The target is a bacterial four-helix bundle protein.

Target sequence: MGRTRQRRPHWRFEDLEIWNKAADLAVKFHRIAERLDRRRLYRYAEQLRAAGLSISNNIAEGSGSIHKQEFIQFLNITRRSLFEDAWMLLVLERLGLLESTEVDELLWDCDEESRKITSFSRKL

Starting nanobody, numbered sequentially along the chain: EVQLVESGGGLVQPGGSLTLSCAASGSTISSAMVAWYRQAPGKKRELVAGINDPDITYYMDSVKGRFTISRDNAKNSVYLQMNSLRAEDTAVYYCAALGRRDGRARRYWGQGTLVTVSS

Predicted starting complex, target first:
């Protein structure tokens, strides 16, 4: 058990539930983007990748703020981005590019993350 | 398990106003993402407005400035105030909210309420 791990920096955002959930969402969005790439829908794929990464990136950036009010502002930006991501998923569904059952699960993930961010923000 | 009931539809002249309401039972929607959709004859159902938390709203371009979505947590309800109505707003309006059934996420839909804009 002893010295089995390589030393590397550990960032405070890595301990945040909201960041870890956002990272999981970014992976899910990336997997969908890979499917869109295989269908040659490159613009949608790149927008979805960017949408997924923006959530975790905004949380990580906000967690580095010296003042809690700055962190709260990043969290508000993050919640708005989640809503835009939900909108993008609904557009993809309307285009027939995502199944409704998959969209419903992703909408739930976005909504749950938004609620967790709101709760976290109120505790700051 | 979530049941949604829309009301407030009717016949109205162009330029008129209506308020649609979406009352939930069987579960709270106080913090849920709730959206209004509409479906005109021969067209696909389209997203009109959405609300996620009281301060985050979305509107399709053609209704911005005319429609306002709001939430009353005490009444477990969401509203769509529709002003300056036009003939192209004629549709069945549905509200939708997220919930779970049998461990799976699902959008729950109301029965719809008809809005007719005609002179």

Every structure described here, and every rise, fall or lack of change in affinity, is computed rather than measured.

The first round makes the swap G99L in the binder's CDR3 loop, where the glycine only grazes target W108. Predicted affinity rises sharply, and the variant becomes the running best. The leucine also makes little contact, but binder L98 now packs against target D104, while binder N52 loses its hydrogen bond to target S114. Replacing a flexible glycine may steady the loop.

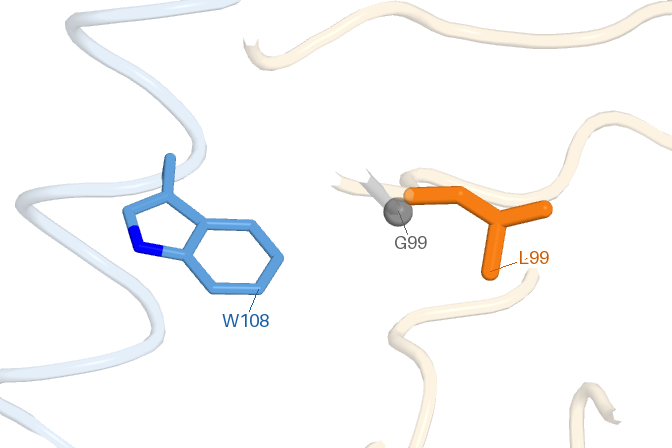
G99L beside target W108, with the old side chain in gray, the new one in orange and target residues in blue. The close-ups each come from a single predicted structure, whose polar contacts are dashed; some don't hold up in repeat predictions, and the text doesn't count them.

Round two tries R100K+R107L in CDR3. R100 forms a salt bridge with target E105 and rests on W108, while R107 bridges target E93 and D104 and lies against L107. The predicted loss is large, and no reliable pose emerges. Removing the charge at binder position 107 is a plausible cause, though lysine at 100 may contribute.

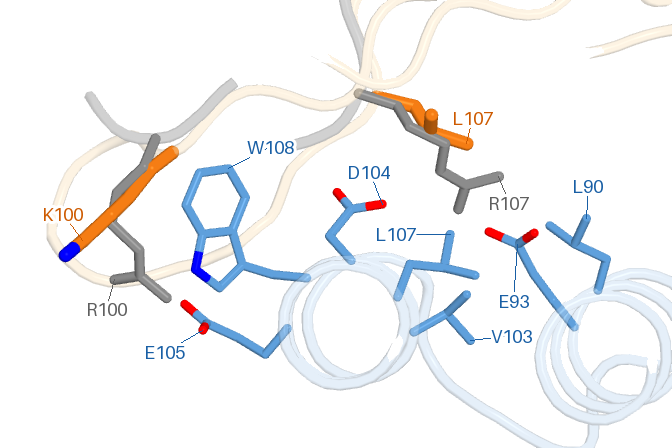
R100K+R107L laid onto the earlier pose, near target E93, D104, E105 and W108.

Round three combines P54S+R106H, replacing a CDR2 proline that rests on target T118 and a CDR3 arginine that brushes target D104. The modelled interaction gets weaker. The binder adopts a different pose, in which neither new residue holds a steady contact, and the effects of the two swaps cannot be separated.

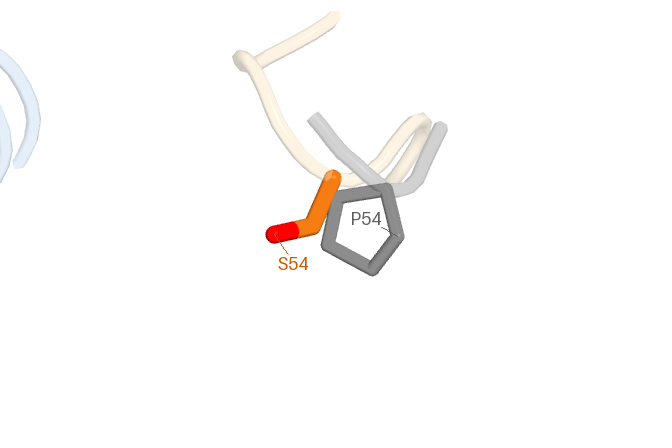
P54S, with the old binder laid onto the new pose and no target residue near enough to draw.

In round four, L98T alters a CDR3 leucine seated against target D104, L107 and W108. Predicted affinity falls steeply. The binder can no longer be placed with confidence, probably because threonine is too short and polar for this largely hydrophobic patch.

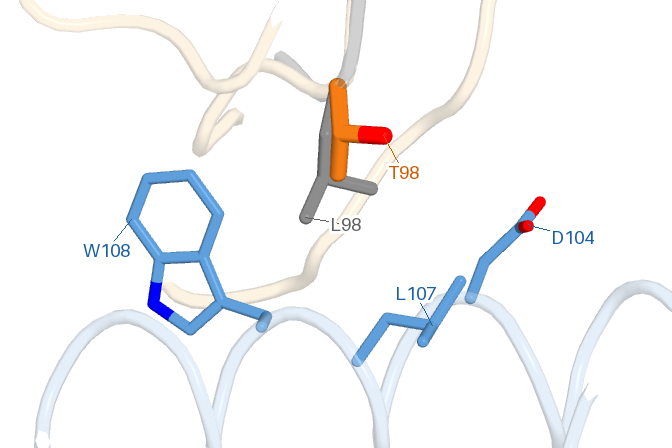
L98T laid onto the earlier pose, among target D104, L107 and W108.

Round five, R106Y, changes only the arginine that skims target D104. The variant is a much poorer predicted binder, with no dependable pose. So marginal a contact does not explain the result, although an aromatic ring might disturb the loop's shape.

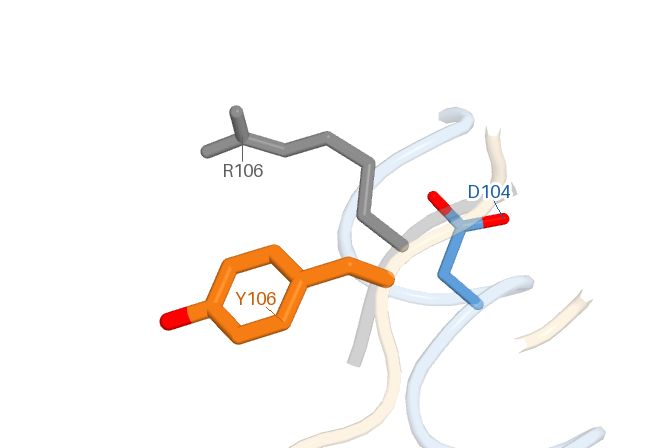
R106Y superimposed on the earlier pose, beside target D104.

Round six brings D53S+Y58N to CDR2, where D53 scarcely reaches target R115 and Y58 lies on target F83 and W87. There is a predicted gain, and both swaps are carried forward. S53 makes backbone hydrogen bonds with target D111 and S114 and packs against R115, while N58 keeps the tyrosine's partners. Removing a negative charge near target D111 may help, but neither swap is tested alone.

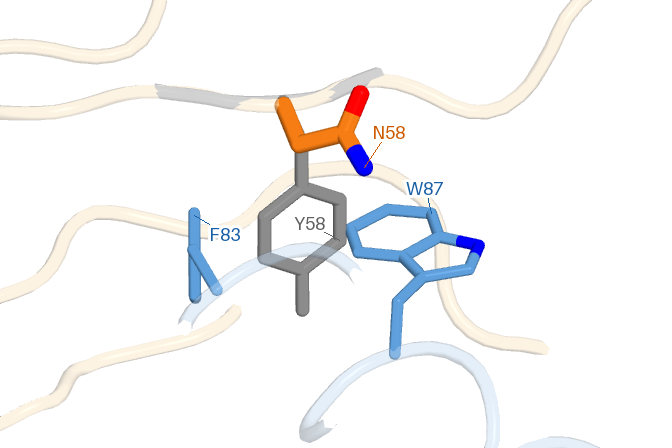
Y58N against target F83 and W87, with the old binder laid onto the new pose.

In round seven, P54F replaces the proline, which now rests against target R79. Predicted affinity is about the same, and the proline stays. The phenylalanine meets target T118 instead, apparently trading one peripheral contact for another.

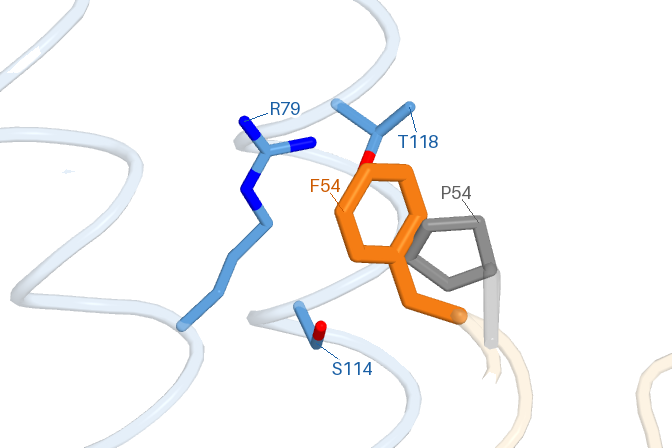
P54F with target R79, S114 and T118.

Round eight tests N52F, at a CDR2 asparagine that leans on target F83. The modelled interaction is essentially unchanged, so the swap is not kept. The ring reaches target L82, F83, A86, C110, D111 and S114, but binder M33 loses its packing against target F83 and A86, which may cancel the benefit.

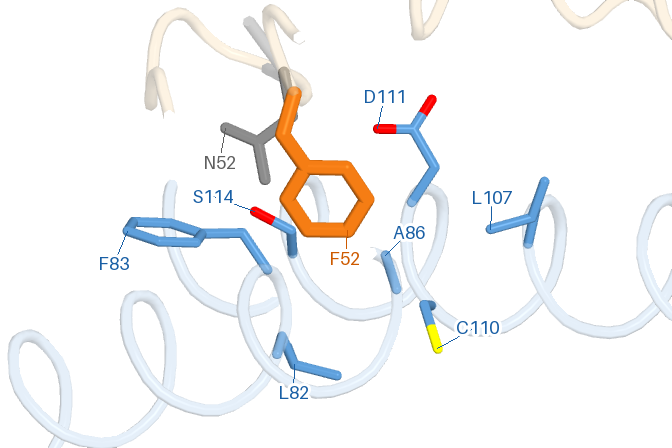
N52F among target L82, F83, A86, C110, D111 and S114.

Round nine pairs S31Y+I51D. S31, in CDR1, lightly touches target D111 and R115, and I51, in CDR2, grazes target F83. A large predicted loss follows, leaving no credible pose. Aspartate may put a charge into the nanobody's own core, though the bulky tyrosine could also interfere.

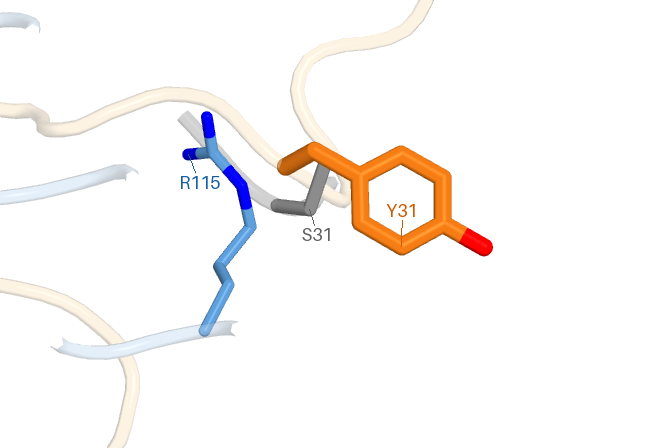
S31Y laid onto the earlier pose, beside target R115.

In round ten, N52E+S53D changes the asparagine on target F83 and the serine bonded to target D111 and S114. The modelled interaction gets much weaker, and the binder's placement is uncertain. Two acidic side chains near target D111 probably repel it, whereas earlier designs accommodate D53 without an acidic residue at 52.

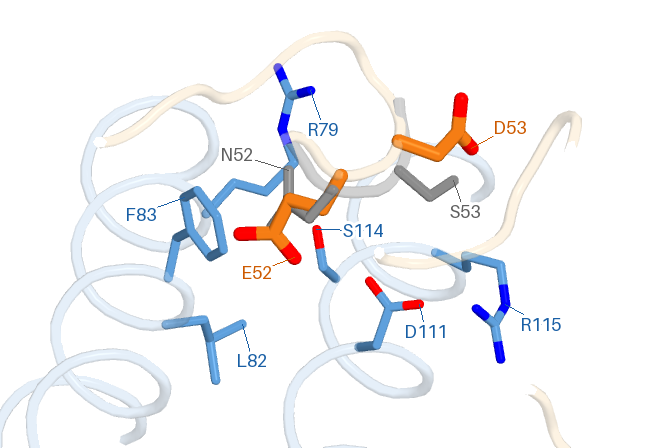
N52E+S53D laid onto the earlier pose, near target F83, D111, S114 and R115.

Round eleven makes R107Y, at the arginine paired with target E93 and D104. Predicted affinity falls far below that of the running best, with no reliable pose. Tyrosine keeps the bulk but cannot form salt bridges, which suggests that the positive charge matters.

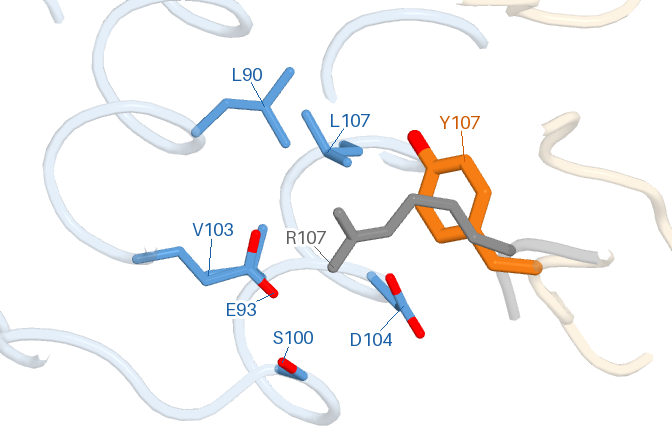
R107Y superimposed on the earlier pose, near target E93, D104 and L107.

Round twelve, R106A, returns to the arginine at the fringe of target D104. The variant is a better predicted binder and becomes the running best. Alanine likewise hardly touches the target; elsewhere, binder S53 gains a hydrogen bond to target R115, and binder E46 loses a salt bridge with target R94. Given the tyrosine and histidine variants, a small side chain may simply suit the loop here.

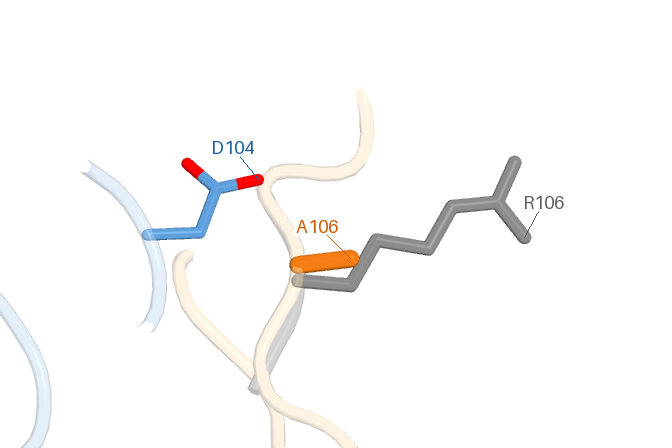
R106A beside target D104.

In round thirteen, I56T replaces a CDR2 isoleucine packed against target R79 and F83. The result is a predicted loss. Threonine contacts target R80 and F83, and binder S53 loses its hydrogen bonds to target D111 while gaining one to S114. The larger, nonpolar isoleucine may seat the loop better.

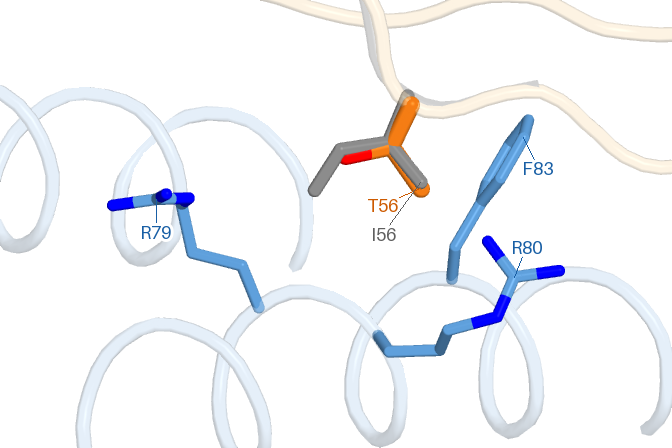
I56T with target R79, R80 and F83.

Round fourteen tries I51L, at the isoleucine that just reaches target F83. Predicted affinity falls. Leucine touches that ring just as faintly, but binder M33 leaves target L107 and binder S53 loses its hydrogen bond to target R115, despite added CDR2 packing on target R79 and R80. The altered branching probably acts indirectly, by shifting neighbouring residues.

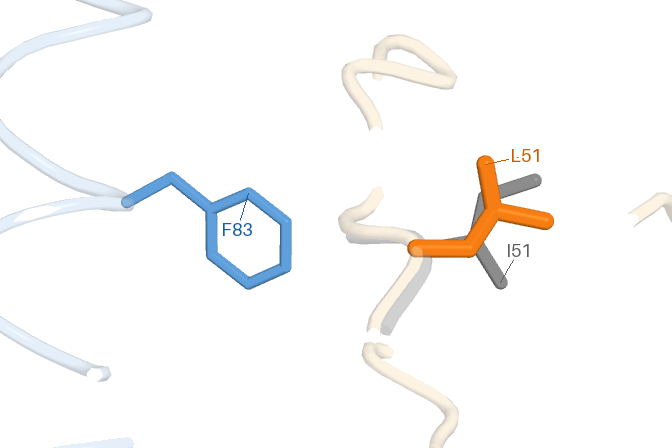
I51L beside target F83.

Round fifteen combines G103H+R107T, changing a CDR3 glycine that skims target E105 and the arginine that bridges target E93 and D104. This is a far poorer predicted binder, lacking a trustworthy pose. The result again fits a need for that arginine's charge, although the histidine may add to the loss.

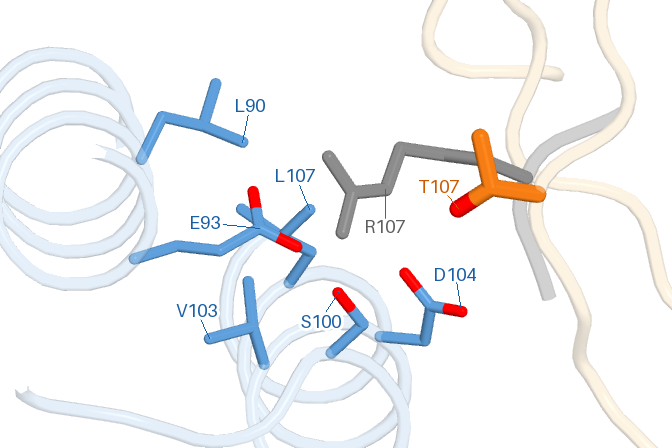
R107T laid onto the earlier pose, near target E93, D104 and L107.

Round sixteen makes N52D+A105N. N52 rests on target F83, while A105, in CDR3, fits against target D104, E105 and W108 and makes a backbone hydrogen bond with E105. The modelled interaction weakens greatly, and no convincing pose remains. Repulsion from target D111, crowding at the alanine's site, or both could be responsible.

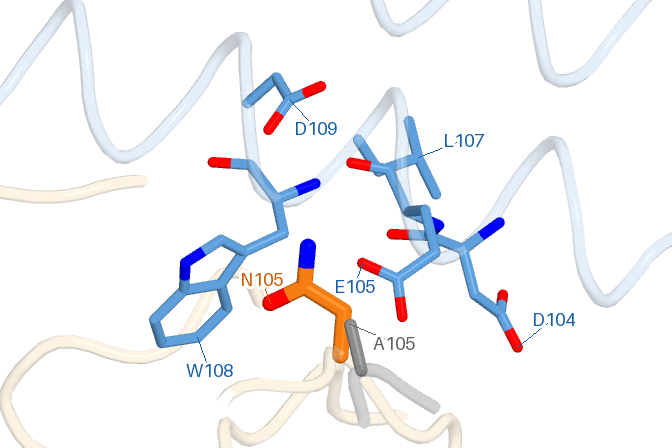
A105N laid onto the earlier pose, among target D104, E105 and W108.

In round seventeen, Y59F+L98F alters a CDR2 tyrosine that brushes target W87 and the leucine on target D104, L107 and W108. Predicted affinity drops sharply, and the pose is unresolved. Phenylalanine may be too large for the leucine's site, but its effect is not isolated.

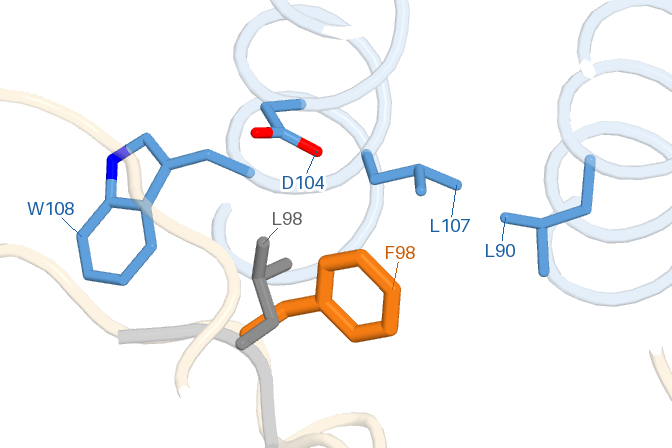
L98F with target L90, D104, L107 and W108.

The best design overall comes from round twelve. It carries D53S+Y58N+G99L+R106A, has a confidently modelled interface, and is a far better predicted binder than the start.

Final sequence: EVQLVESGGGLVQPGGSLTLSCAASGSTISSAMVAWYRQAPGKKRELVAGINSPDITNYMDSVKGRFTISRDNAKNSVYLQMNSLRAEDTAVYYCAALLRRDGRAARYWGQGTLVTVSS

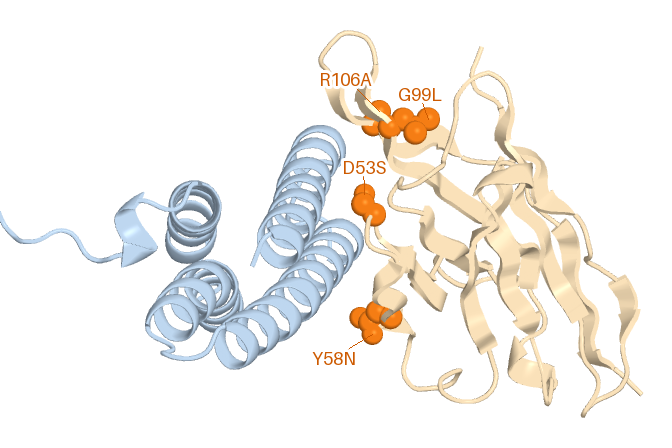
The final complex, with the target in pale blue, the binder in pale orange and side chains that differ from the start as orange spheres.

The predictions favor a binder that covers the hydrophobic face of the target's helices and complements the acidic residues beside it. In CDR3, this means arginine at 107 for target E93 and D104, and a medium-sized aliphatic residue at 98 for target L107 and W108; single swaps support both. Arginine at 100 and a compact alanine at 105 suit target E105 and W108, though they are varied only in pairs. Leucine is favored over glycine at 99, and alanine over arginine at 106, probably for the sake of loop shape.

Elsewhere, binder M33, L47 and I56 supply nonpolar cover for target F83, W87 and L90, and isoleucine is preferred at binder position 51. Serine at 53, bonding to target D111 and R115, is favored together with asparagine at 58. The predictions argue against removing the charge of binder R107, putting threonine at 98 or 56, or placing tyrosine at 106, and more tentatively against acidic residues at 52 and 53. Extra aromatic bulk at 52 or 54 brings no predicted gain, even where it touches more of the target.